# Fitting a nanobody to SdhE

The surface this nanobody covers is a largely hydrophobic patch of helices and loops, flanked by charged side chains and exposed backbone. It belongs to SdhE, an FAD assembly factor from Alphaproteobacteria.

Target sequence: MTGDAELETRRKRLLYRSVYRGNKENDILLGQFARAHIAEFGIAELDQYERLLDTGDNEIFDWITGKVEVPTEADTPVLRKLLAFRVRF

Starting nanobody: DVQLVESGGGLVQPGGSLRLSCAASGDISKFYNMGWYRQAPGKQRELVATIYIGGRTVYADSVKGRFTISRDNAKNTVYLQMNSLRPEDTAVYYCNAILLLGGGGIPEYWGQGTLVTVSS

Backbone model:
Amino acid sequence: MTGDAELETRRKRLLYRSVYRGNKENDILLGQFARAHIAEFGIAELDQYERLLDTGDNEIFDWITGKVEVPTEADTPVLRKLLAFRVRF
Amino acid sequence: DVQLVESGGGLVQPGGSLRLSCAASGDISKFYNMGWYRQAPGKQRELVATIYIGGRTVYADSVKGRFTISRDNAKNTVYLQMNSLRPEDTAVYYCNAILLLGGGGIPEYWGQGTLVTVSS
């Protein structure tokens, strides 16, 4: 599998993880974000996004809504893009 | 079902201030976010400011530092304090609310709008 094909396979896997978390709010929030941005992510951004997706749903939601401040170790460029992202309905 | 009623629009001189209010039917402490959009004639509706259920706020670059969104959960009301108003702020301002329902839908509600005119 070529490097480009390997990256595209990873993007599809992470898109699937974004849409099907099993938490309705985060399926919508992360699913829309991934659909808008995942195609432009390179290896570094995919690494950051995969770590974010490993985070619990309540924690992600609390960061998005501002209930809990983002800890320093989670404050990545990809998370900042997520916080700036506007869901559409 | 949620109803949103805006008030506080009007005519104001450049450099002036207005405070918009959006009264909601229902408990706004349970809404995912509420916010303000605006639409000038011939332009697309654009985000002005959002306040999330957890307290985080987001502003359009064009209004940052001049506008402040806030809410009063006891009054079920969201406010937009608009300072240092400019002619380009002239628009119909719409209140918006988004609920994230655990059952699957994402209901979105809009007010009817309130006109803000900034003119000398």

Numbering runs sequentially along each chain, not by an antibody scheme. Every structure and every effect on binding here is computed rather than measured. Each round mutates the best design so far, the incumbent.

## Round 1

Can I order Y to L at position 32, Y to R at 52 and G to Y at 54 without losing binding?

Result: No, predicted binding drops sharply. In the incumbent, CDR1's Y32 rests against target L29, F61, I64 and T65, while CDR2's Y52 and G54 both meet T65. Disturbing all three leaves no reliable binding pose.

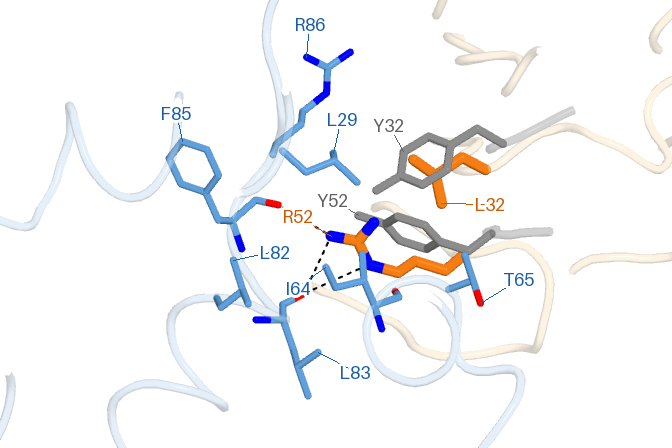
Mutations to L32 and R52 near target L29, I64, T65 and R86, with old side chains gray, new ones orange and the target blue. These views use one predicted model apiece and draw its polar contacts as dashes; the text follows the consensus of the predictions, so the two can differ.

## Round 2

Would you expect Y to N at position 52 and L to Y at 100 to help engagement?

Result: No, they should hinder it badly. Asparagine removes the ring beside target T65, and tyrosine brings a hydroxyl to the CDR3 position touching target E25 and L29. Either could explain why the model cannot place this variant.

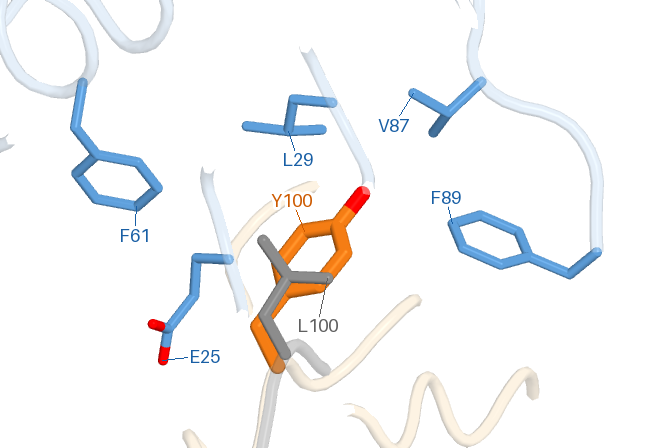
L to Y at 100, overlaid on the incumbent's pose near target E25 and L29.

## Round 3

How does affinity change with R to M at position 56 and E to G at 108?

Result: Predicted affinity falls steeply. Binder R56 hydrogen-bonds to the backbone of target I64 and L83, which methionine's side chain cannot do. Glycine also removes the side chain lying against target F89, and no dependable pose emerges.

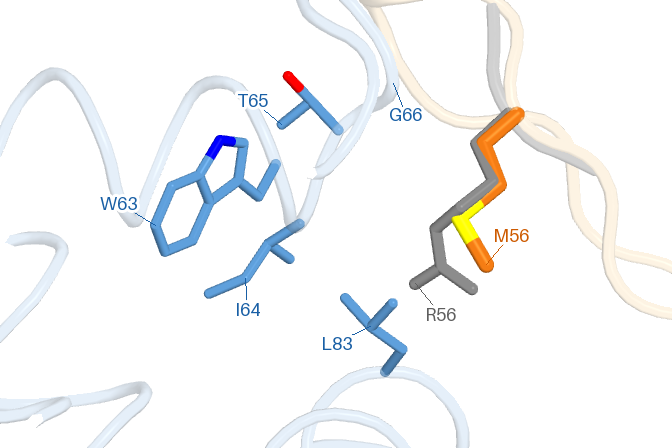
R to M at 56, overlaid on the incumbent's pose near target I64, T65 and L83.

## Round 4

Which binds more tightly, the incumbent or a variant with V to D at position 58 and L to F at 100?

Result: The variant, by prediction, and it becomes the incumbent. F100 keeps leucine's contacts with target E25 and L29, perhaps covering them more fully. D58 grazes target L83, where valine had no consistent contact. Either mutation could supply the gain.

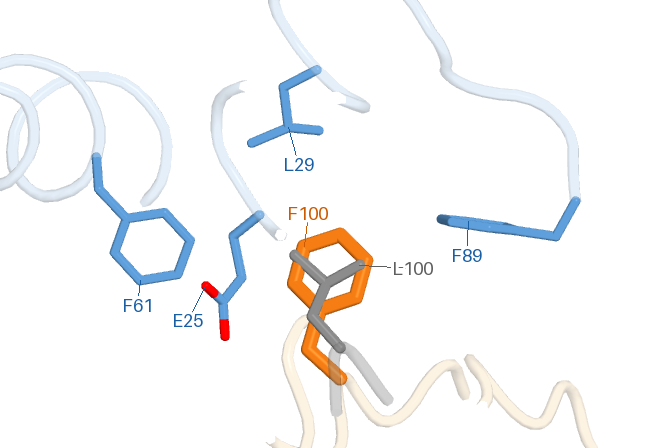
L to F at 100 beside target E25, L29 and F61.

## Round 5

How does binding shift, if at all, with Y to F at position 32 and G to T at 55?

Result: Predicted binding shifts far downward, with no convincing pose. Phenylalanine keeps the ring that meets target L29, F61 and T65, losing only a hydroxyl. Binder G55 makes a backbone hydrogen bond with T65, and branched threonine may distort that turn.

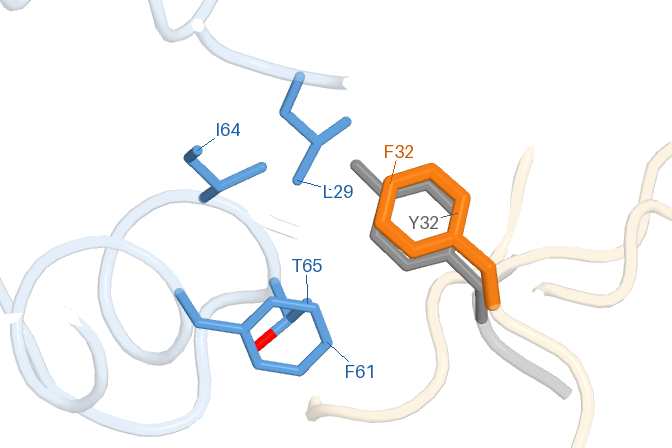
Y to F at 32 among target L29, F61, I64 and T65.

## Round 6

Can I safely order N to W at position 96 and L to Y at 101?

Result: No, binding likely drops heavily, and the pose becomes uncertain. In CDR3, N96 has no lasting target contact and L101 only brushes target K24. Contacts explain little here, though two bulky rings might reshape the loop.

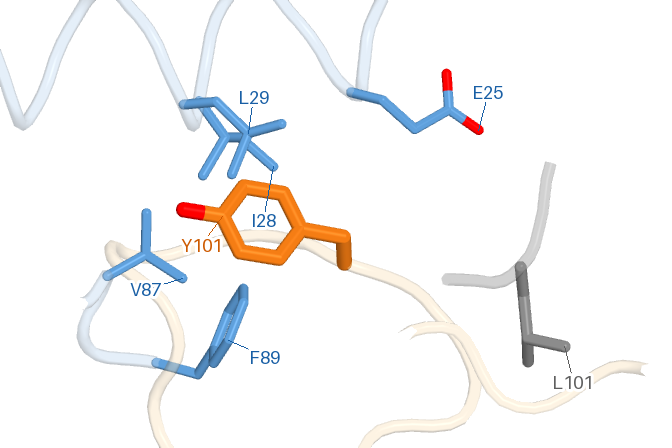
L to Y at 101, overlaid on the incumbent's pose near target E25, I28 and L29.

## Round 7

Should Y to V at position 32 and R to L at 56 help engagement?

Result: No, they should greatly hinder it. Valine has less reach than tyrosine toward target L29, F61 and T65, and leucine cannot supply arginine's side-chain hydrogen bonds. The model finds no trustworthy arrangement.

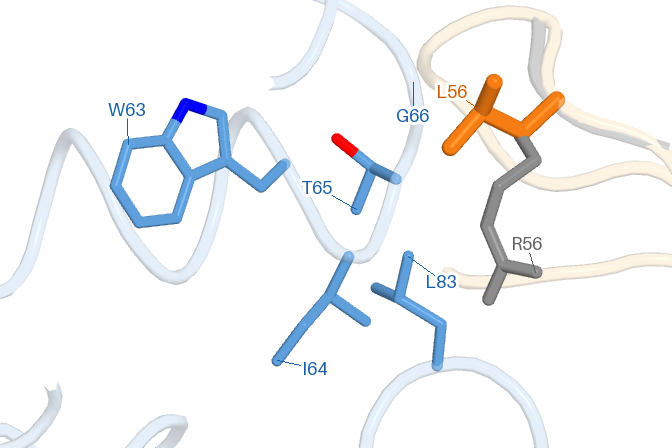
R to L at 56, overlaid on the incumbent's pose near target I64, T65 and L83.

## Round 8

What happens to affinity with F to M at position 100 and G to R at 104?

Result: Predicted affinity falls sharply. The binder changes pose, and neither new residue keeps a stable contact. The ring against target E25 and L29 is gone, and arginine may be repelled by target K24, which G104 skimmed.

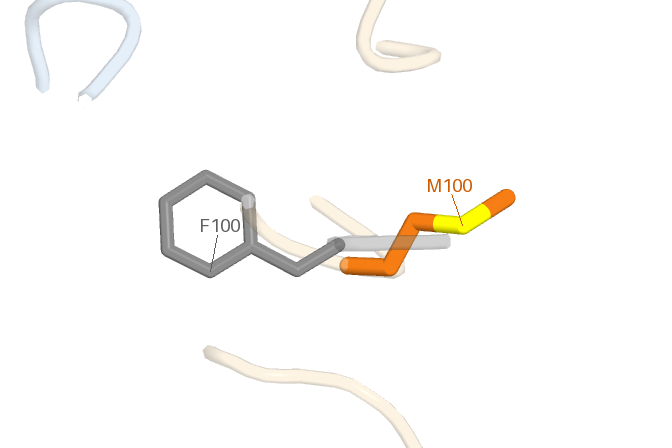
F to M at 100, with the old binder overlaid on the new pose and no target residue near enough to draw.

## Round 9

Which binds more tightly, the incumbent or a variant with Y to Q at position 32 and F to Y at 100?

Result: The incumbent, by a wide predicted margin. Both original rings touch target L29, and both replacements are more polar. That plausibly suits this hydrophobic spot poorly, and the variant's placement is unresolved.

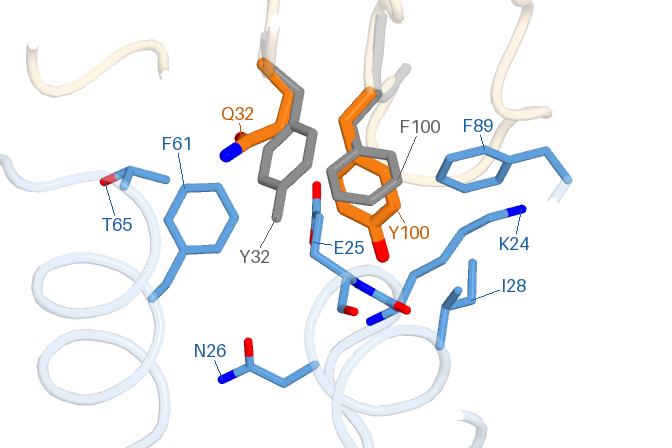
Mutations to Q32 and Y100, overlaid on the incumbent's pose near target E25, I28, F61 and T65.

## Round 10

How does binding shift with I to L at position 98 and G to E at 104?

Result: Predicted binding shifts upward, and both mutations carry forward. L98 sits against target F89 as isoleucine did, and binder E108 regains contact with that ring. E104 could attract target K24, but touches it only faintly.

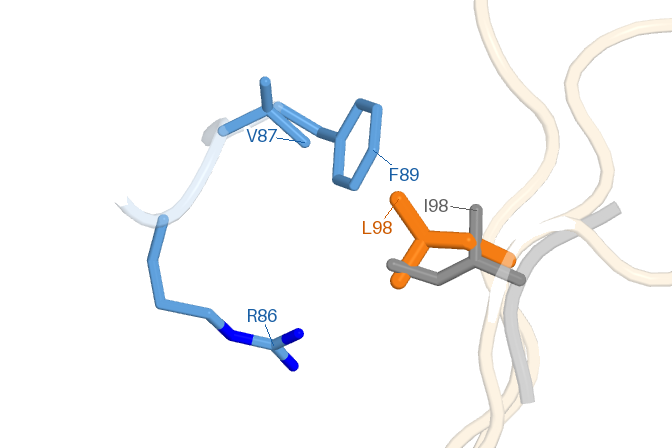
I to L at 98 beside target R86, V87 and F89.

## Round 11

Can I order G to L at position 54 and L to M at 98 without losing binding?

Result: No, expect a large loss, with no settled pose. Binder G54 bonds backbone to backbone with target T65, an approach leucine may crowd. Flexible methionine might also fit target F89 less well.

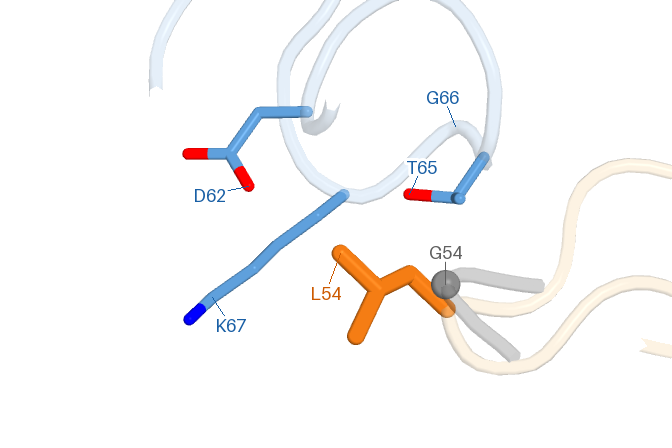
G to L at 54, overlaid on the incumbent's pose near target T65, G66 and K67.

## Round 12

Would you expect R to L at position 56, L to I at 101 and G to A at 103 to help?

Result: No, engagement should suffer badly, and the model cannot position the binder. R56's side-chain bonds are again lost. The other mutations may disturb L101's contact with target E25 and G103's backbone bond to target K24.

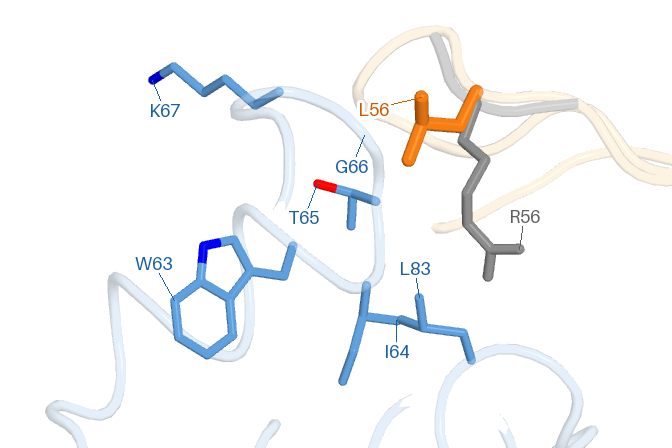
R to L at 56, overlaid on the incumbent's pose near target I64, T65 and L83.

## Round 13

How does affinity respond to Y to Q at position 52, G to S at 54 and E to K at 108?

Result: Predicted affinity plunges, leaving no credible pose. Two mutations alter CDR2's hold on target T65, while the third reverses a charge beside target F89. Their effects cannot be separated.

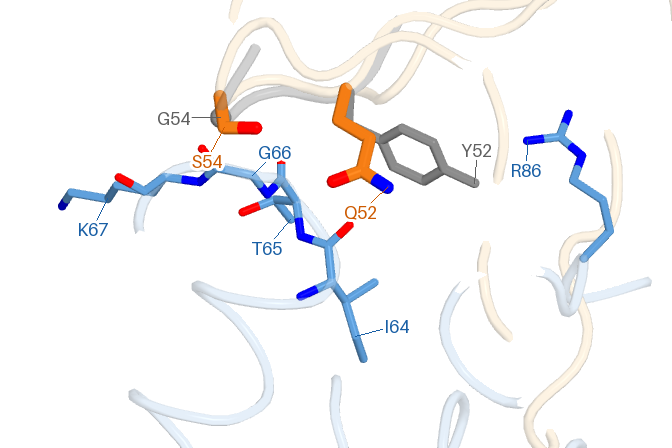
Mutations to Q52 and S54, overlaid on the incumbent's pose near target T65, K67 and R86.

## Round 14

Which binds more tightly, the incumbent or a variant with I to S at position 53 and L to V at 101?

Result: Neither; the predictions are about equal, so the incumbent stays. S53 retains only slight contact with target T65, and V101 lets go of target E25. Binder I106 now reaches target V87, perhaps compensating.

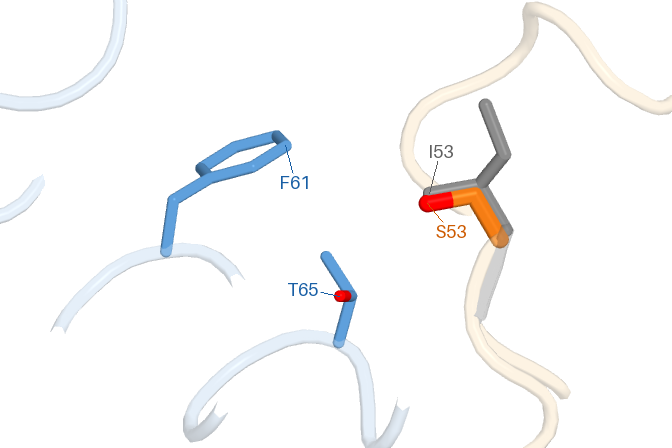
I to S at 53 beside target F61 and T65.

## Round 15

How does binding shift with L to V at position 101, G to S at 102 and P to D at 107?

Result: Predicted binding shifts upward, and all three are kept. V101 leaves target E25 and, with S102, brushes target K24, while position 107 still makes no regular contact. The benefit may be indirect: binder I53 gains target F61, and I106 gains V87.

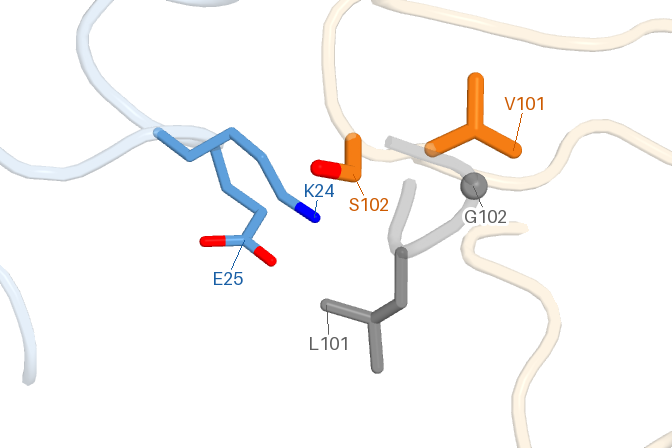
Mutations to V101 and S102 near target K24 and E25.

## Round 16

Can I safely order Y to R at position 32 and G to S at 54?

Result: No, binding likely drops steeply, and the pose is doubtful. Arginine brings charge to a largely hydrophobic patch at target L29, F61 and I64. Serine may strain G54's backbone bonds, which now reach both target T65 and K67.

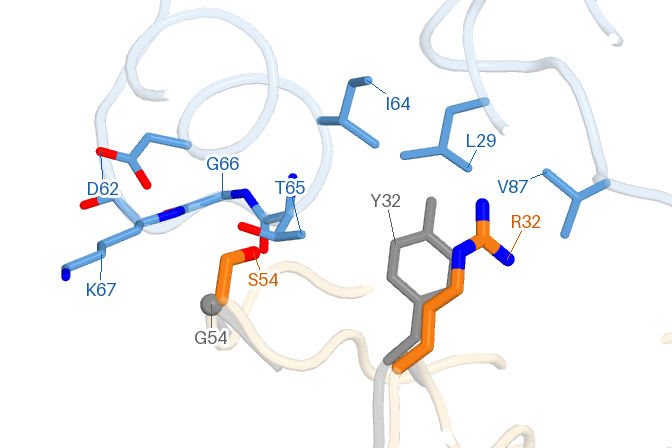
Mutations to R32 and S54, overlaid on the incumbent's pose near target L29, I64, T65 and K67.

## Round 17

Should D to N at position 58 and L to F at 98 help engagement?

Result: No, they should hinder it severely, with no clear pose. Binder D58 only grazes target L83, though losing its charge could matter. Phenylalanine may be too bulky for leucine's place against target F89.

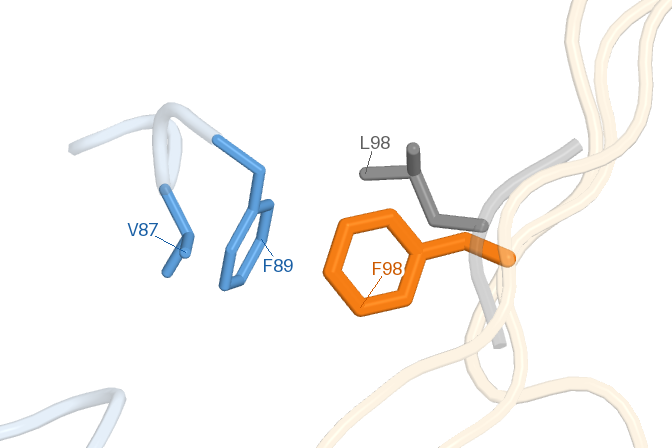
L to F at 98 beside target V87 and F89.

## Round 18

How does affinity change with V to Q at position 101 and E to G at 104?

Result: Predicted affinity rises, making this the incumbent. Q101 forms a backbone hydrogen bond to target K24, which valine only brushed. Position 104 has no persistent contact before or after, suggesting its charge is dispensable.

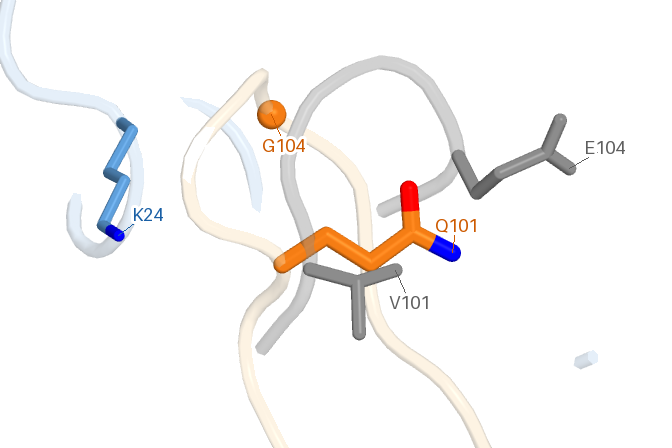
Mutations to Q101 and G104 near target K24.

## What SdhE wants from a binder

The round 18 design is best overall, with a confidently modelled interface and far better predicted binding than the start. It carries new residues D58, L98, F100, Q101, S102 and D107.

Final nanobody: DVQLVESGGGLVQPGGSLRLSCAASGDISKFYNMGWYRQAPGKQRELVATIYIGGRTDYADSVKGRFTISRDNAKNTVYLQMNSLRPEDTAVYYCNALLFQSGGGIDEYWGQGTLVTVSS

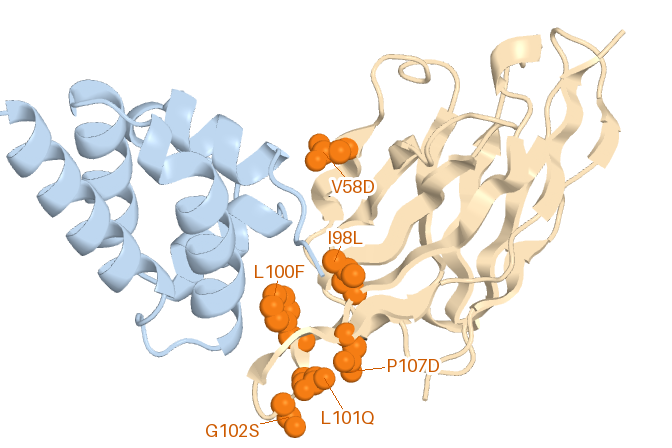
The final complex, with the target pale blue, the binder pale orange and side chains that differ from the start as orange spheres.

Every round combines mutations, so single-position preferences are inferences. The predictions favor aromatic rings around target L29: binder Y32 toward F61, I64 and T65, and F100 toward E25 and I28. They favor medium aliphatic side chains, binder L98 and I106, against target F89, with E108 alongside.

Around target T65, they favor keeping binder Y52, the two glycines at 54 and 55, and R56 for its bonds to target backbone. Binder Y37, T50 and Y52 offer hydroxyls to target R86, while framework L47 rests against it.

Positions 53, 101, 102 and 107 look more forgiving. Avoid replacing Y32, Y52 or R56, adding side chains at 54 or 55, or putting tyrosine at 100: every variant that does so has much weaker predicted binding.